# Reshaping a nanobody around a tyrosine on a DUF4398 helix

A tyrosine stood out from a helix of the target, a DUF4398 domain-containing protein from a Bdellovibrionales bacterium. Small hydrophobic residues, an arginine and a pair of phenylalanines shared the site, which faced a 115-residue nanobody.

Target sequence, possibly one domain of the protein: MVALGLWGCASSPPVAEYAIARTALESAREKEAARYASGYWHRAEEYYRKGEKAFQDSDFNGARGYFERARIFAEKAENSTRLKLFQTGEGIP

Starting nanobody: QVQLQESGGGLVQPGGSLRLSCAASGSISSLDAIGWYRQPPGKQREWVATITNTGVILYADSVKGRFAISRDNAKNTVYLQMNDLKPEDTAVYYCNAWRGGVASWGQGTQVTVSS

In silico complex, binder last:
């Protein structure tokens, strides 16, 4: 019988989620999303910092959730920035 | 992409020590994270240790206190010092690194702990 759902099931650190969140934040930063989509950007940055804290504390489930949220908001920040720049005719090459 | 080459594997007696090396083709200071996984015979690959770009170090419970991960940025190399080795540490050990949201893996190095 397979033993399910107990502590120890999330023993791997969320290295993939960490790396992907970092990439998403850097991409959004390079597009100046802190300037053009500041609400989404600051949400992304806040979740990323919470993820780092949880990561250092070996709270891997918490860190995974925070990094996933950081990625999501960084992508929203970048998309919102791209839309604003597209509407002005300046940002999309 | 980052190319990774493991070395230092081999046959060792229980209680012995071995140091694995992972040489990267580029600067390891630009990696988000680099670490070690292992695949024991007939089992799934499992995480062993990770070091992040900010110096956070994490270990699997099964190796904590016996293994130590470190890096030498000048040599673009990450190490896994393995002490007090046990038969259950027998596995192919893989180096893994993340840059730009993309993972890179080495080819693996065999570690066999046997009397």
């Amino acid at each position: 019988m397979v033993a399910l759902g107990l502590w120890g099931c999330a023993s791997s650190p969320p290295v993939a989620e960490y790396a992907i969140a970092r990439t998403a934040l850097e991409s959004a930063r390079e597009k100046e999303a802190a300037r053009y989509a500041s609400g989404y950007w600051h949400r992304a940055e806040e979740y990323y910092r919470k993820g780092e804290k949880a990561f250092q504390d070996s709270d891997f489930n918490g860190a995974r959730g925070y990094f996933e949220r950081a990625r999501i908001f960084a992508e929203k920040a970048e998309n919102s920035t791209r839309l604003k720049l597209f509407q002005t005719g300046e940002g999309i090459p | 992409q980052v190319q990774l080459q493991e070395s230092g594997g081999g046959l060792v007696q229980p209680g012995g020590s071995l140091r694995l090396s992972c040489a990267a083709s580029g600067s390891i200071s630009s990696l988000d994270a680099i670490g070690w996984y292992r695949q024991p015979p007939g089992k799934q690959r499992e995480w062993v240790a990770t070091i992040t770009n900010t110096g956070v170090i994490l270990y699997a419970d099964s190796v904590k206190g016996r293994f130590a991960i470190s890096r030498d940025n000048a040599k673009n190399t990450v190490y896994l010092q393995m002490n007090d080795l046990k038969p259950e540490d027998t596995a192919v050990y893989y180096c893994n690194a993340w840059r730009g949201g993309v993972a890179s893996w080495g080819q693996g190095t065999q570690v066999t702990v046997s009397s």

All structures were predicted, and the effect of each substitution was judged from a computed interface score rather than measured. Numbering runs sequentially along each chain, not by an antibody scheme.

The tyrosine was the target's Tyr18, and the nanobody approached the site with its three binding loops, CDR1 to CDR3, and framework Trp47. Each mutant was made from and compared with the baseline, the best design up to that point. Substitutions always refer to the nanobody.

## Asn53Tyr/Trp98Tyr

In CDR2, Asn53 hydrogen-bonded to the target's Tyr18, while Trp98 in CDR3 covered the target's Val15, Ala16 and Ala19. Replacing both with tyrosine was predicted to boost binding, and this mutant became the baseline.

Tyr98 covered the same patch. Tyr53 made a backbone hydrogen bond to Tyr18 and lay against the target's Arg22, a common pairing for an aromatic ring. Nanobody Ala33 gained contact with Tyr18, while Asp32 and Leu58 each lost some packing. Neither substitution could be credited separately.

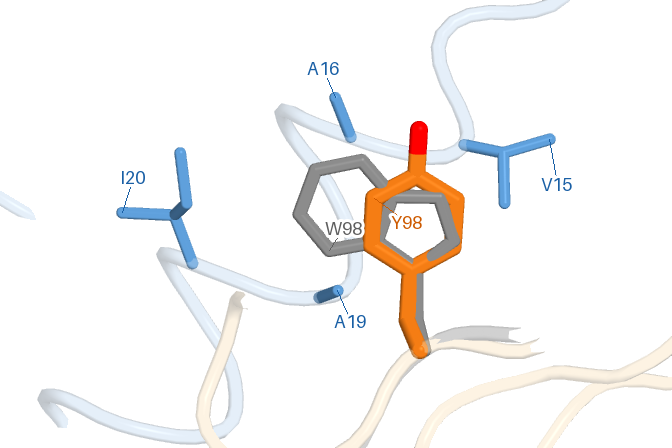
Trp98Tyr beside target Val15, Ala16, Ala19 and Ile20, with the old side chain gray, the new one orange and target residues blue. In every panel, a dashed line is a polar contact in that particular model; the text counts only contacts that most of the models share.

## Thr54Glu

Thr54 in CDR2 hydrogen-bonded to the target's Glu52. With glutamate in its place, predicted affinity was higher, and the substitution was kept.

Glu54 hydrogen-bonded to the target's Tyr18 and Tyr48. Tyrosine hydroxyls are good donors for a carboxylate, and these bonds apparently outweighed the repulsion from nearby Glu52.

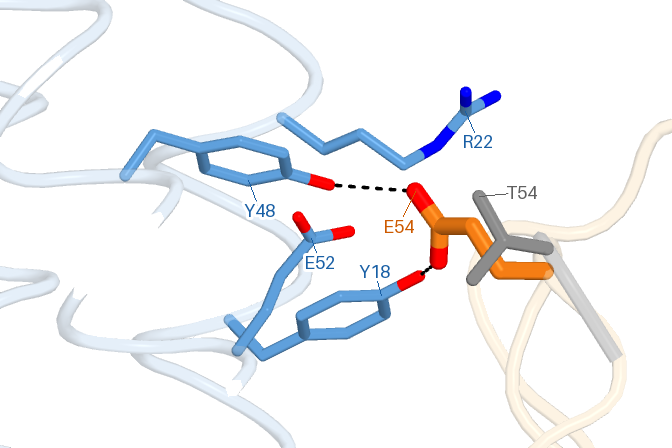
Thr54Glu with target Tyr18, Arg22, Tyr48 and Glu52.

## Glu54Asp

Glu54, which linked those two target tyrosines, was shortened by one carbon. The mutant was inferior by the score, so glutamate stayed.

Asp54 still bonded to both and still sat near the target's Glu52, but the backbone bond to Tyr18 now involved position 54 instead of Tyr53. The shorter side chain may have required a less favorable loop position.

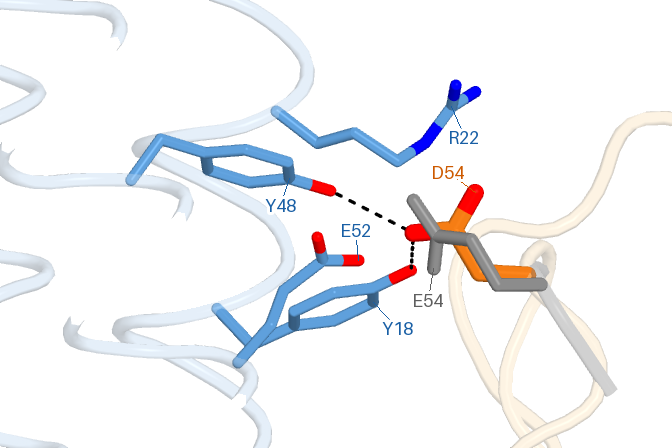
Glu54Asp with target Tyr18, Arg22, Tyr48 and Glu52.

## Thr50Val

Thr50 in CDR2 only grazed the target's Val15 in this baseline. Valine, which swaps the hydroxyl for a methyl group, raised predicted affinity and was carried forward.

Val50 packed against Val15, and nanobody Leu58 regained contact with the target's Phe60. A nonpolar group of similar size probably suited a neighbor that offered no side-chain hydrogen bond.

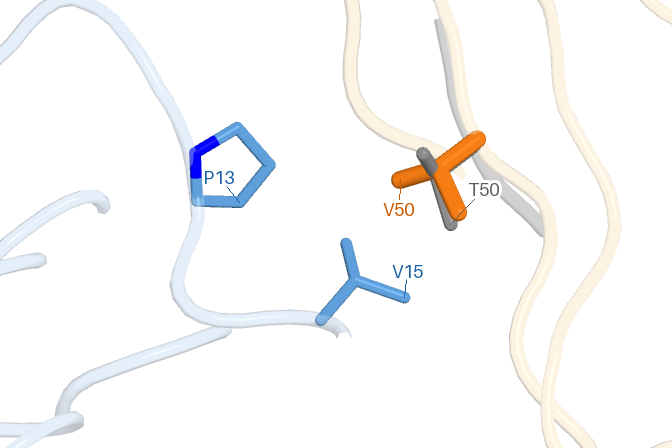
Thr50Val with target Pro13 and Val15.

## Asp32Thr/Tyr98Trp

Asp32 in CDR1 touched the target's Ala19 and formed a salt bridge with Arg22, while Tyr98 covered the target's Val15, Ala16 and Ala19. The paired substitutions were predicted to diminish binding and were dropped.

Thr32 packed on Tyr18 and Ala19, and Trp98 retained the patch. Nanobody Glu54 took over the bridge to Arg22, but Tyr53 lost its backbone bond. That rearrangement may have been costly, though either substitution could have caused it.

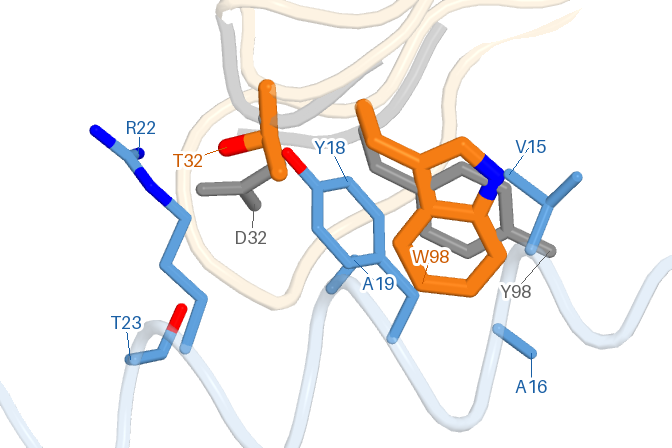
Asp32Thr/Tyr98Trp with target Val15, Ala16, Tyr18, Ala19, Arg22 and Thr23.

## Tyr53Asn

Tyr53, with its backbone bond to the target's Tyr18 and its packing on Arg22, was returned to asparagine. Predicted affinity was much lower, and tyrosine remained.

Asn53 touched Arg22 and even hydrogen-bonded to it, but the bond to Tyr18 was gone. This single reversal showed that Tyr53 mattered, perhaps because its broad ring steadied the loop against the helix.

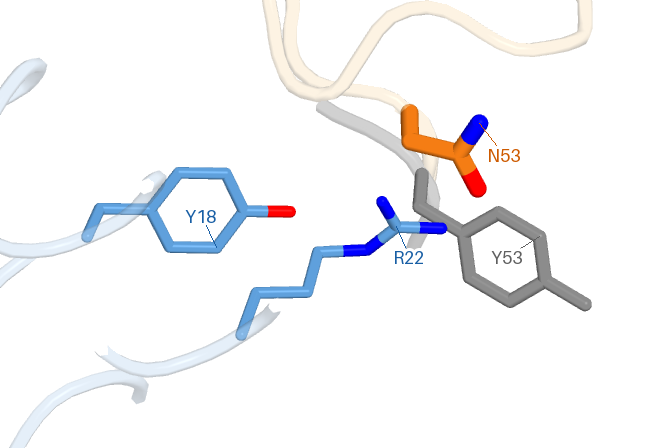
Tyr53Asn with target Tyr18 and Arg22.

## Leu58Ile

Leu58 in CDR2 rested on the target's Phe55 and Phe60. Its isomer isoleucine left the score about level, and the baseline stood.

Ile58 kept both contacts and also reached the target's Pro13. This hydrophobic pocket seemed to accept either branching pattern.

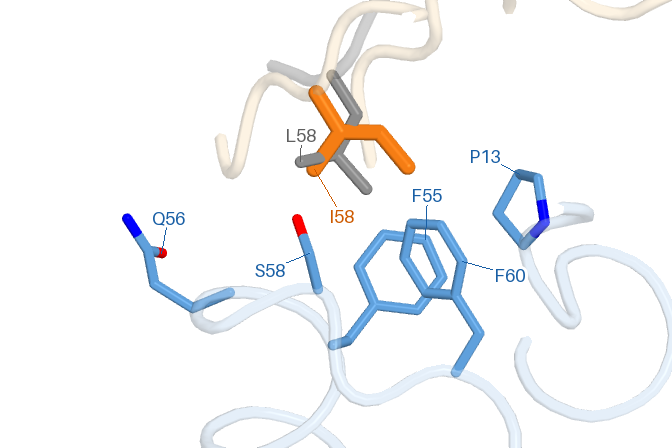
Leu58Ile with target Pro13, Phe55, Gln56, Ser58 and Phe60.

## Thr52Leu/Leu58Ile/Ala103Leu

Thr52 in CDR2 packed on the target's Tyr18 and Phe55, Leu58 lay on Phe55 and Phe60, and Ala103 in CDR3 had no consistent target contact. The triple mutant was superior by the score and became the baseline.

Leu52 contacted the same two rings, Ile58 added the target's Pro13, and Leu103 still had no consistent partner. Nanobody Ala33 packed on Tyr18, and Glu54 settled against the target's Tyr48 and Glu52. Since Leu58Ile alone had been neutral, better hydrophobic filling by Leu52 was a plausible explanation, although no mutant isolated it.

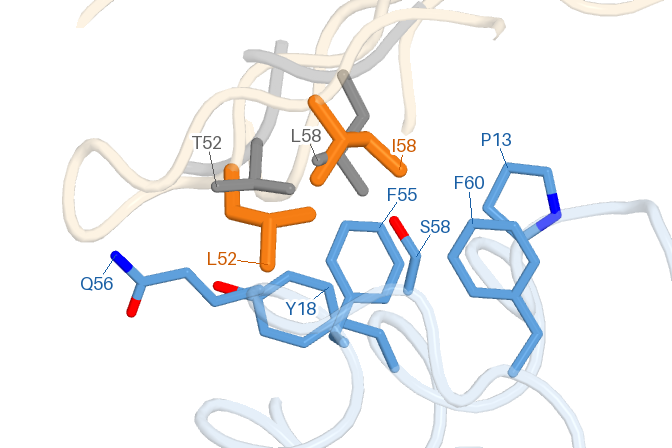
Thr52Leu and Leu58Ile with target Pro13, Tyr18, Phe55, Gln56, Ser58 and Phe60.

## Asp32Arg/Val56Leu

Asp32 paired with the target's Arg22, and Val56 in CDR2 touched the target's Gln56. Changing both was predicted to diminish binding sharply, and neither substitution was retained.

Leu56 kept its partner. Arg32 bonded to the target's Thr23 and formed a salt bridge with Glu26, but it also placed a positive charge beside Arg22. Nanobody Gly101 lost its backbone bond to Thr23, and Ala33 left Tyr18. Repulsion and crowding at position 32 were likely contributors, though Leu56 could not be excluded.

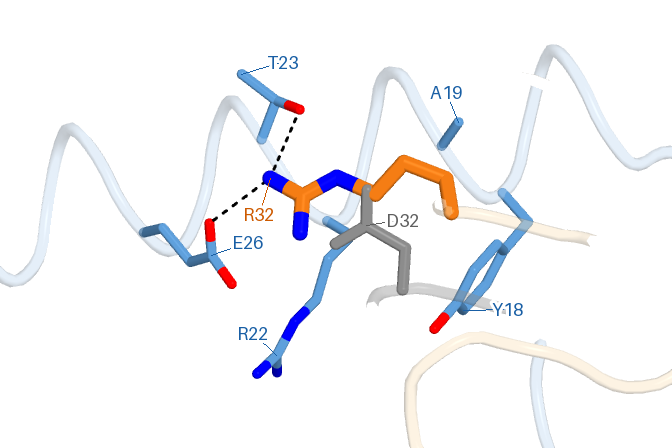
Asp32Arg with target Tyr18, Ala19, Arg22, Thr23 and Glu26.

## Tyr98Asp

Tyr98 spanned the target's Val15, Ala16 and Ala19. Aspartate proved far inferior by the score and was discarded.

Asp98 reached only Val15, and packing by nanobody Ala33 and Glu54 was lost as well. A short, charged side chain was probably a poor cover for this nonpolar patch.

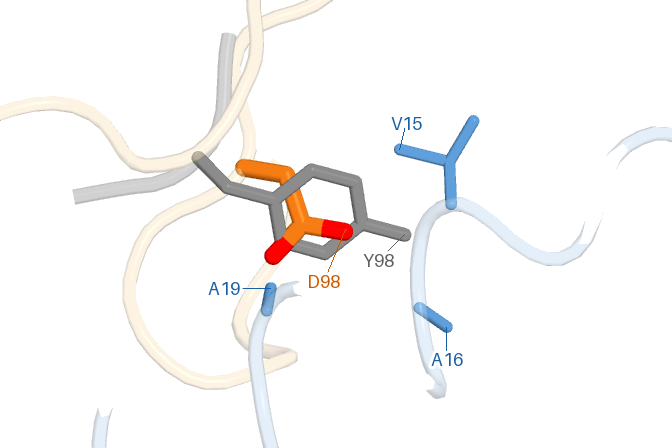
Tyr98Asp with target Val15, Ala16 and Ala19.

## Leu52Tyr/Glu54Leu

Leu52 packed on the target's Tyr18 and Phe55, while Glu54 bonded to Tyr18 and Tyr48. Predicted affinity fell steeply with the two substitutions, so the baseline was unchanged.

The mutant could not be placed reliably on the target. Leucine cannot make glutamate's side-chain hydrogen bonds, and tyrosine may have been too bulky at position 52, but neither explanation was tested separately.

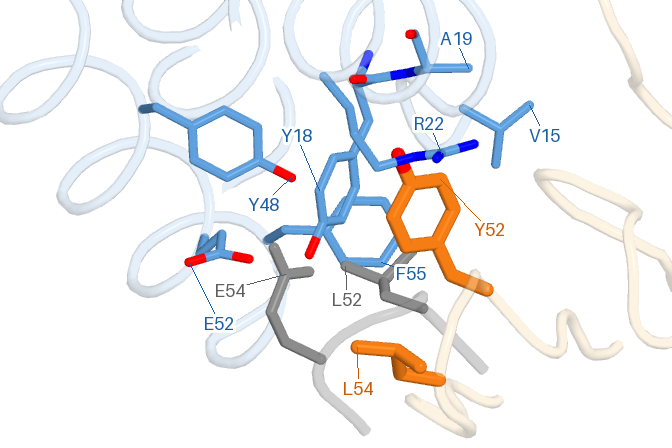
Leu52Tyr/Glu54Leu with target Val15, Tyr18, Ala19, Arg22, Tyr48, Glu52 and Phe55.

## Tyr98Met

The ring of Tyr98, lying over the target's Val15, Ala16 and Ala19, was exchanged for flexible methionine. This was predicted to diminish binding greatly, and Tyr98 stayed.

Met98 touched all three residues, yet nanobody Ala33 lost Tyr18 and Gly101 lost its bond to Thr23. Hydrophobicity alone seemed insufficient, and tyrosine's rigid shape may have helped position the surrounding loops.

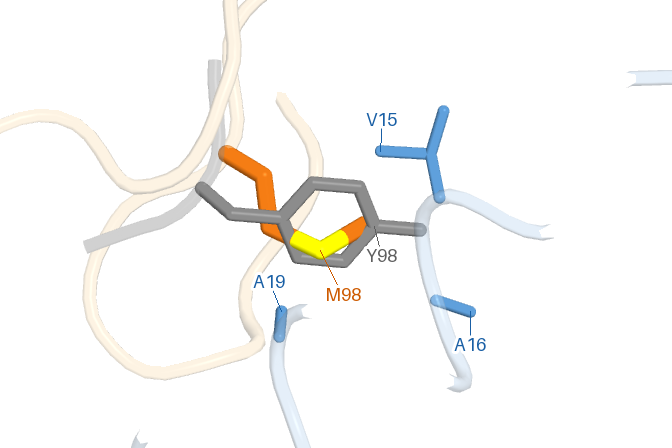
Tyr98Met with target Val15, Ala16 and Ala19.

## Asp32Lys/Tyr53His/Gly101Arg

Asp32 and Tyr53 both engaged the target's Arg22, and the backbone of Gly101 in CDR3 bonded to Thr23. The combined mutant had far lower predicted affinity and was set aside.

No dependable binding pose emerged. Adding two positive side chains near Arg22 while removing the Tyr53 ring was plausibly unfavorable, but the individual effects were unresolved.

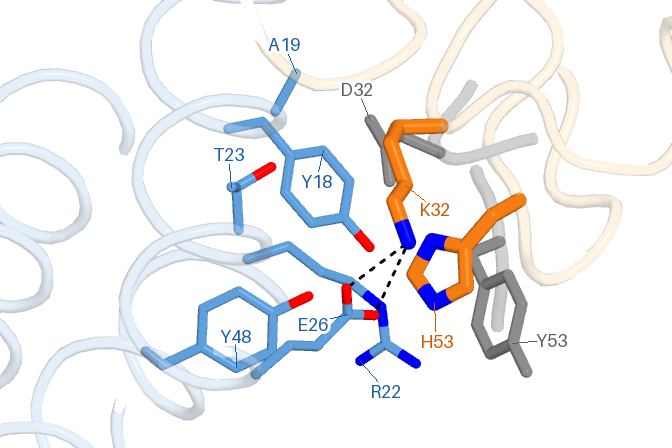
Asp32Lys and Tyr53His with target Tyr18, Ala19, Arg22, Thr23, Glu26 and Tyr48.

## Gly101Ala

Gly101 contacted the target's Thr23 through a backbone hydrogen bond. Adding a methyl group made little difference to predicted affinity, and glycine was retained.

Ala101 lacked that bond and only brushed the target's Ile20 and Thr23. Nanobody Glu54 gained a salt bridge to Arg22, while Asp32 lost contact with Ala19. These shifts may have balanced out.

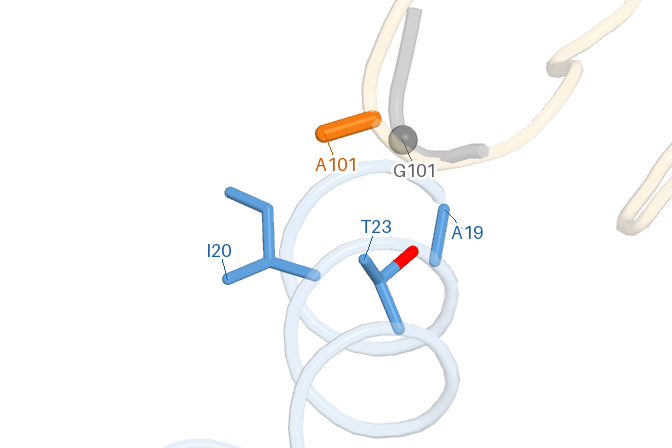
Gly101Ala with target Ala19, Ile20 and Thr23.

## Asp32Asn

Asp32, which touched the target's Ala19 and formed a salt bridge with Arg22, was replaced by its neutral counterpart. The score was essentially unchanged, so the baseline kept aspartate.

Asn32 hydrogen-bonded to Arg22, Thr23 and the backbone of Ala19, while nanobody Glu54 formed a bridge to Arg22. Negative charge at position 32 thus appeared dispensable when other polar contacts replaced it.

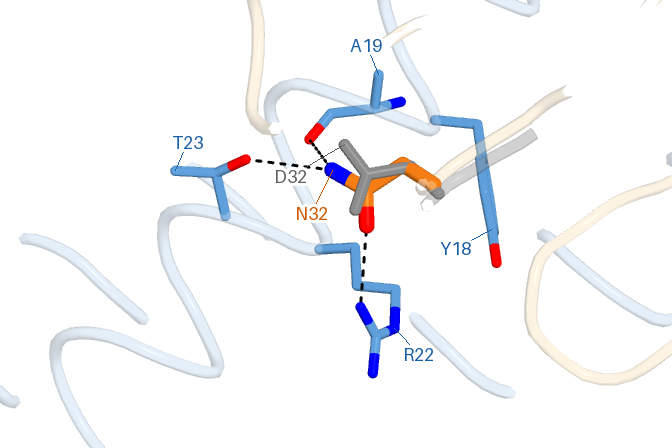
Asp32Asn with target Tyr18, Ala19, Arg22 and Thr23.

## Tyr53Asn/Glu54Asp

Tyr53 and Glu54 together engaged the target's Tyr18, Arg22 and Tyr48. Shortening both produced a mutant far inferior by the score, and it was not adopted.

Its position on the target was uncertain. Each substitution had already been unfavorable alone, consistent with a need for both the ring and the longer acid.

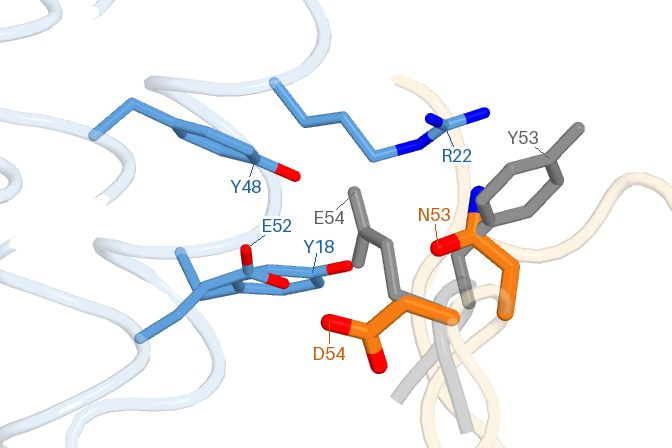
Tyr53Asn/Glu54Asp laid onto the baseline's pose, with target Tyr18, Arg22, Tyr48 and Glu52.

## Leu52Met/Tyr98Phe

Leu52 lay against the target's Tyr18 and Phe55, and Tyr98 against Val15, Ala16 and Ala19. These two conservative substitutions were predicted to diminish binding markedly and were dropped.

Both new residues kept the same partners, although nanobody Ala33 and Glu54 lost packing. The direct contacts did not explain so large a decline, which could have reflected methionine's flexibility, the missing hydroxyl or both.

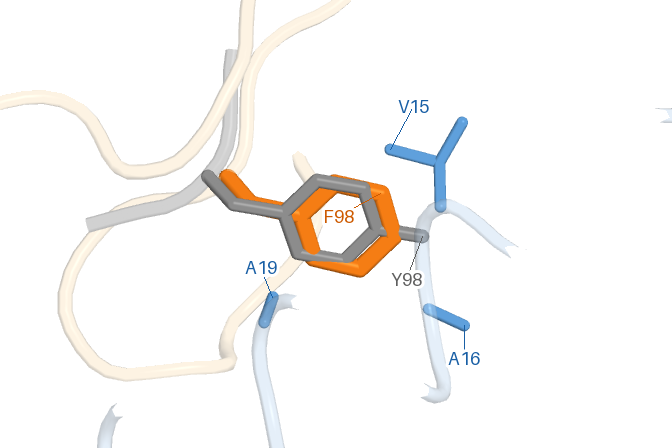
Tyr98Phe with target Val15, Ala16 and Ala19.

## Val50Thr/Tyr53Asn/Glu54Asp

Val50 packed on the target's Val15, while Tyr53 and Glu54 both bonded to Tyr18. Predicted affinity was much lower with all three replaced, and the baseline held.

Again, no reliable pose was found. Threonine had already compared poorly with valine at position 50, and it did not rescue the other two substitutions.

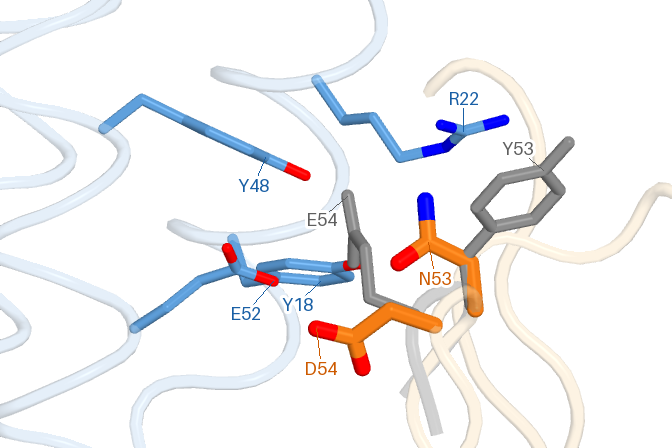
Tyr53Asn and Glu54Asp laid onto the baseline's pose, with target Tyr18, Arg22, Tyr48 and Glu52.

## Gly101Val

Gly101, with its backbone bond to the target's Thr23, was replaced by branched valine. The mutant scored about the same as the baseline and did not displace it.

Val101 packed on the target's Ile20 and Thr23 in place of that bond, with the same shifts at Glu54 and Asp32 seen for alanine. This position seemed to tolerate small nonpolar side chains without benefiting from them.

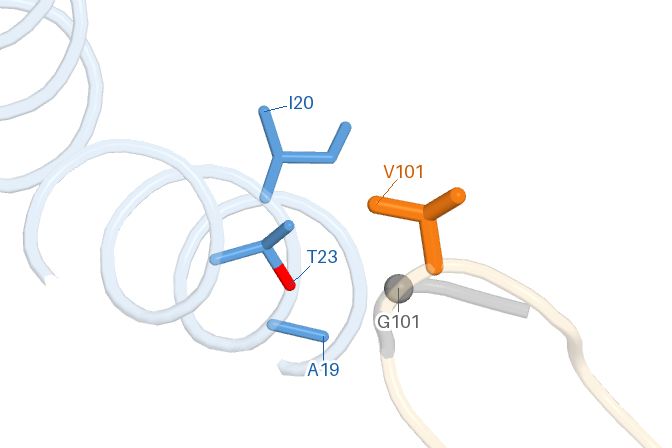
Gly101Val with target Ala19, Ile20 and Thr23.

## The resulting nanobody

The best design carried Thr50Val/Thr52Leu/Asn53Tyr/Thr54Glu/Leu58Ile/Trp98Tyr/Ala103Leu. It was far superior to the starting nanobody by the score, and its interface was predicted with confidence.

Final sequence: QVQLQESGGGLVQPGGSLRLSCAASGSISSLDAIGWYRQPPGKQREWVAVILYEGVIIYADSVKGRFAISRDNAKNTVYLQMNDLKPEDTAVYYCNAYRGGVLSWGQGTQVTVSS

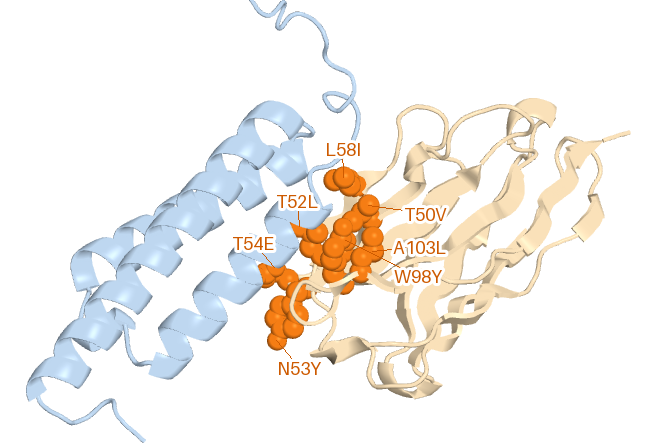
The final complex, with the target pale blue, the nanobody pale orange and side chains that differ from the start as orange spheres.

## What the predictions favored on this target

The predictions favored a binder that surrounded the target's Tyr18, chiefly with CDR2. Tyrosine at nanobody position 53 supplied a backbone bond to it and packing on Arg22, while glutamate at 54 linked it to Tyr48. Shortening either side chain was unfavorable.

The nonpolar surface called for well-fitted partners: valine at 50 against the target's Val15, tyrosine at 98 over Val15, Ala16 and Ala19, and leucine or isoleucine at 58 against Phe55 and Phe60. Leucine at 52, beside Tyr18 and Phe55, was supported only in combination. Nanobody Trp47, against the target's Ser12, Pro13 and Phe60, was never varied.

Position 32 accepted aspartate or asparagine, and position 101 accepted glycine, alanine or valine. The predictions argued against aspartate or methionine at 98 and, on the evidence of combined mutants only, against positive charge near the target's Arg22. Even conservative replacements deserved caution, since keeping the same contact partners did not ensure the same predicted affinity.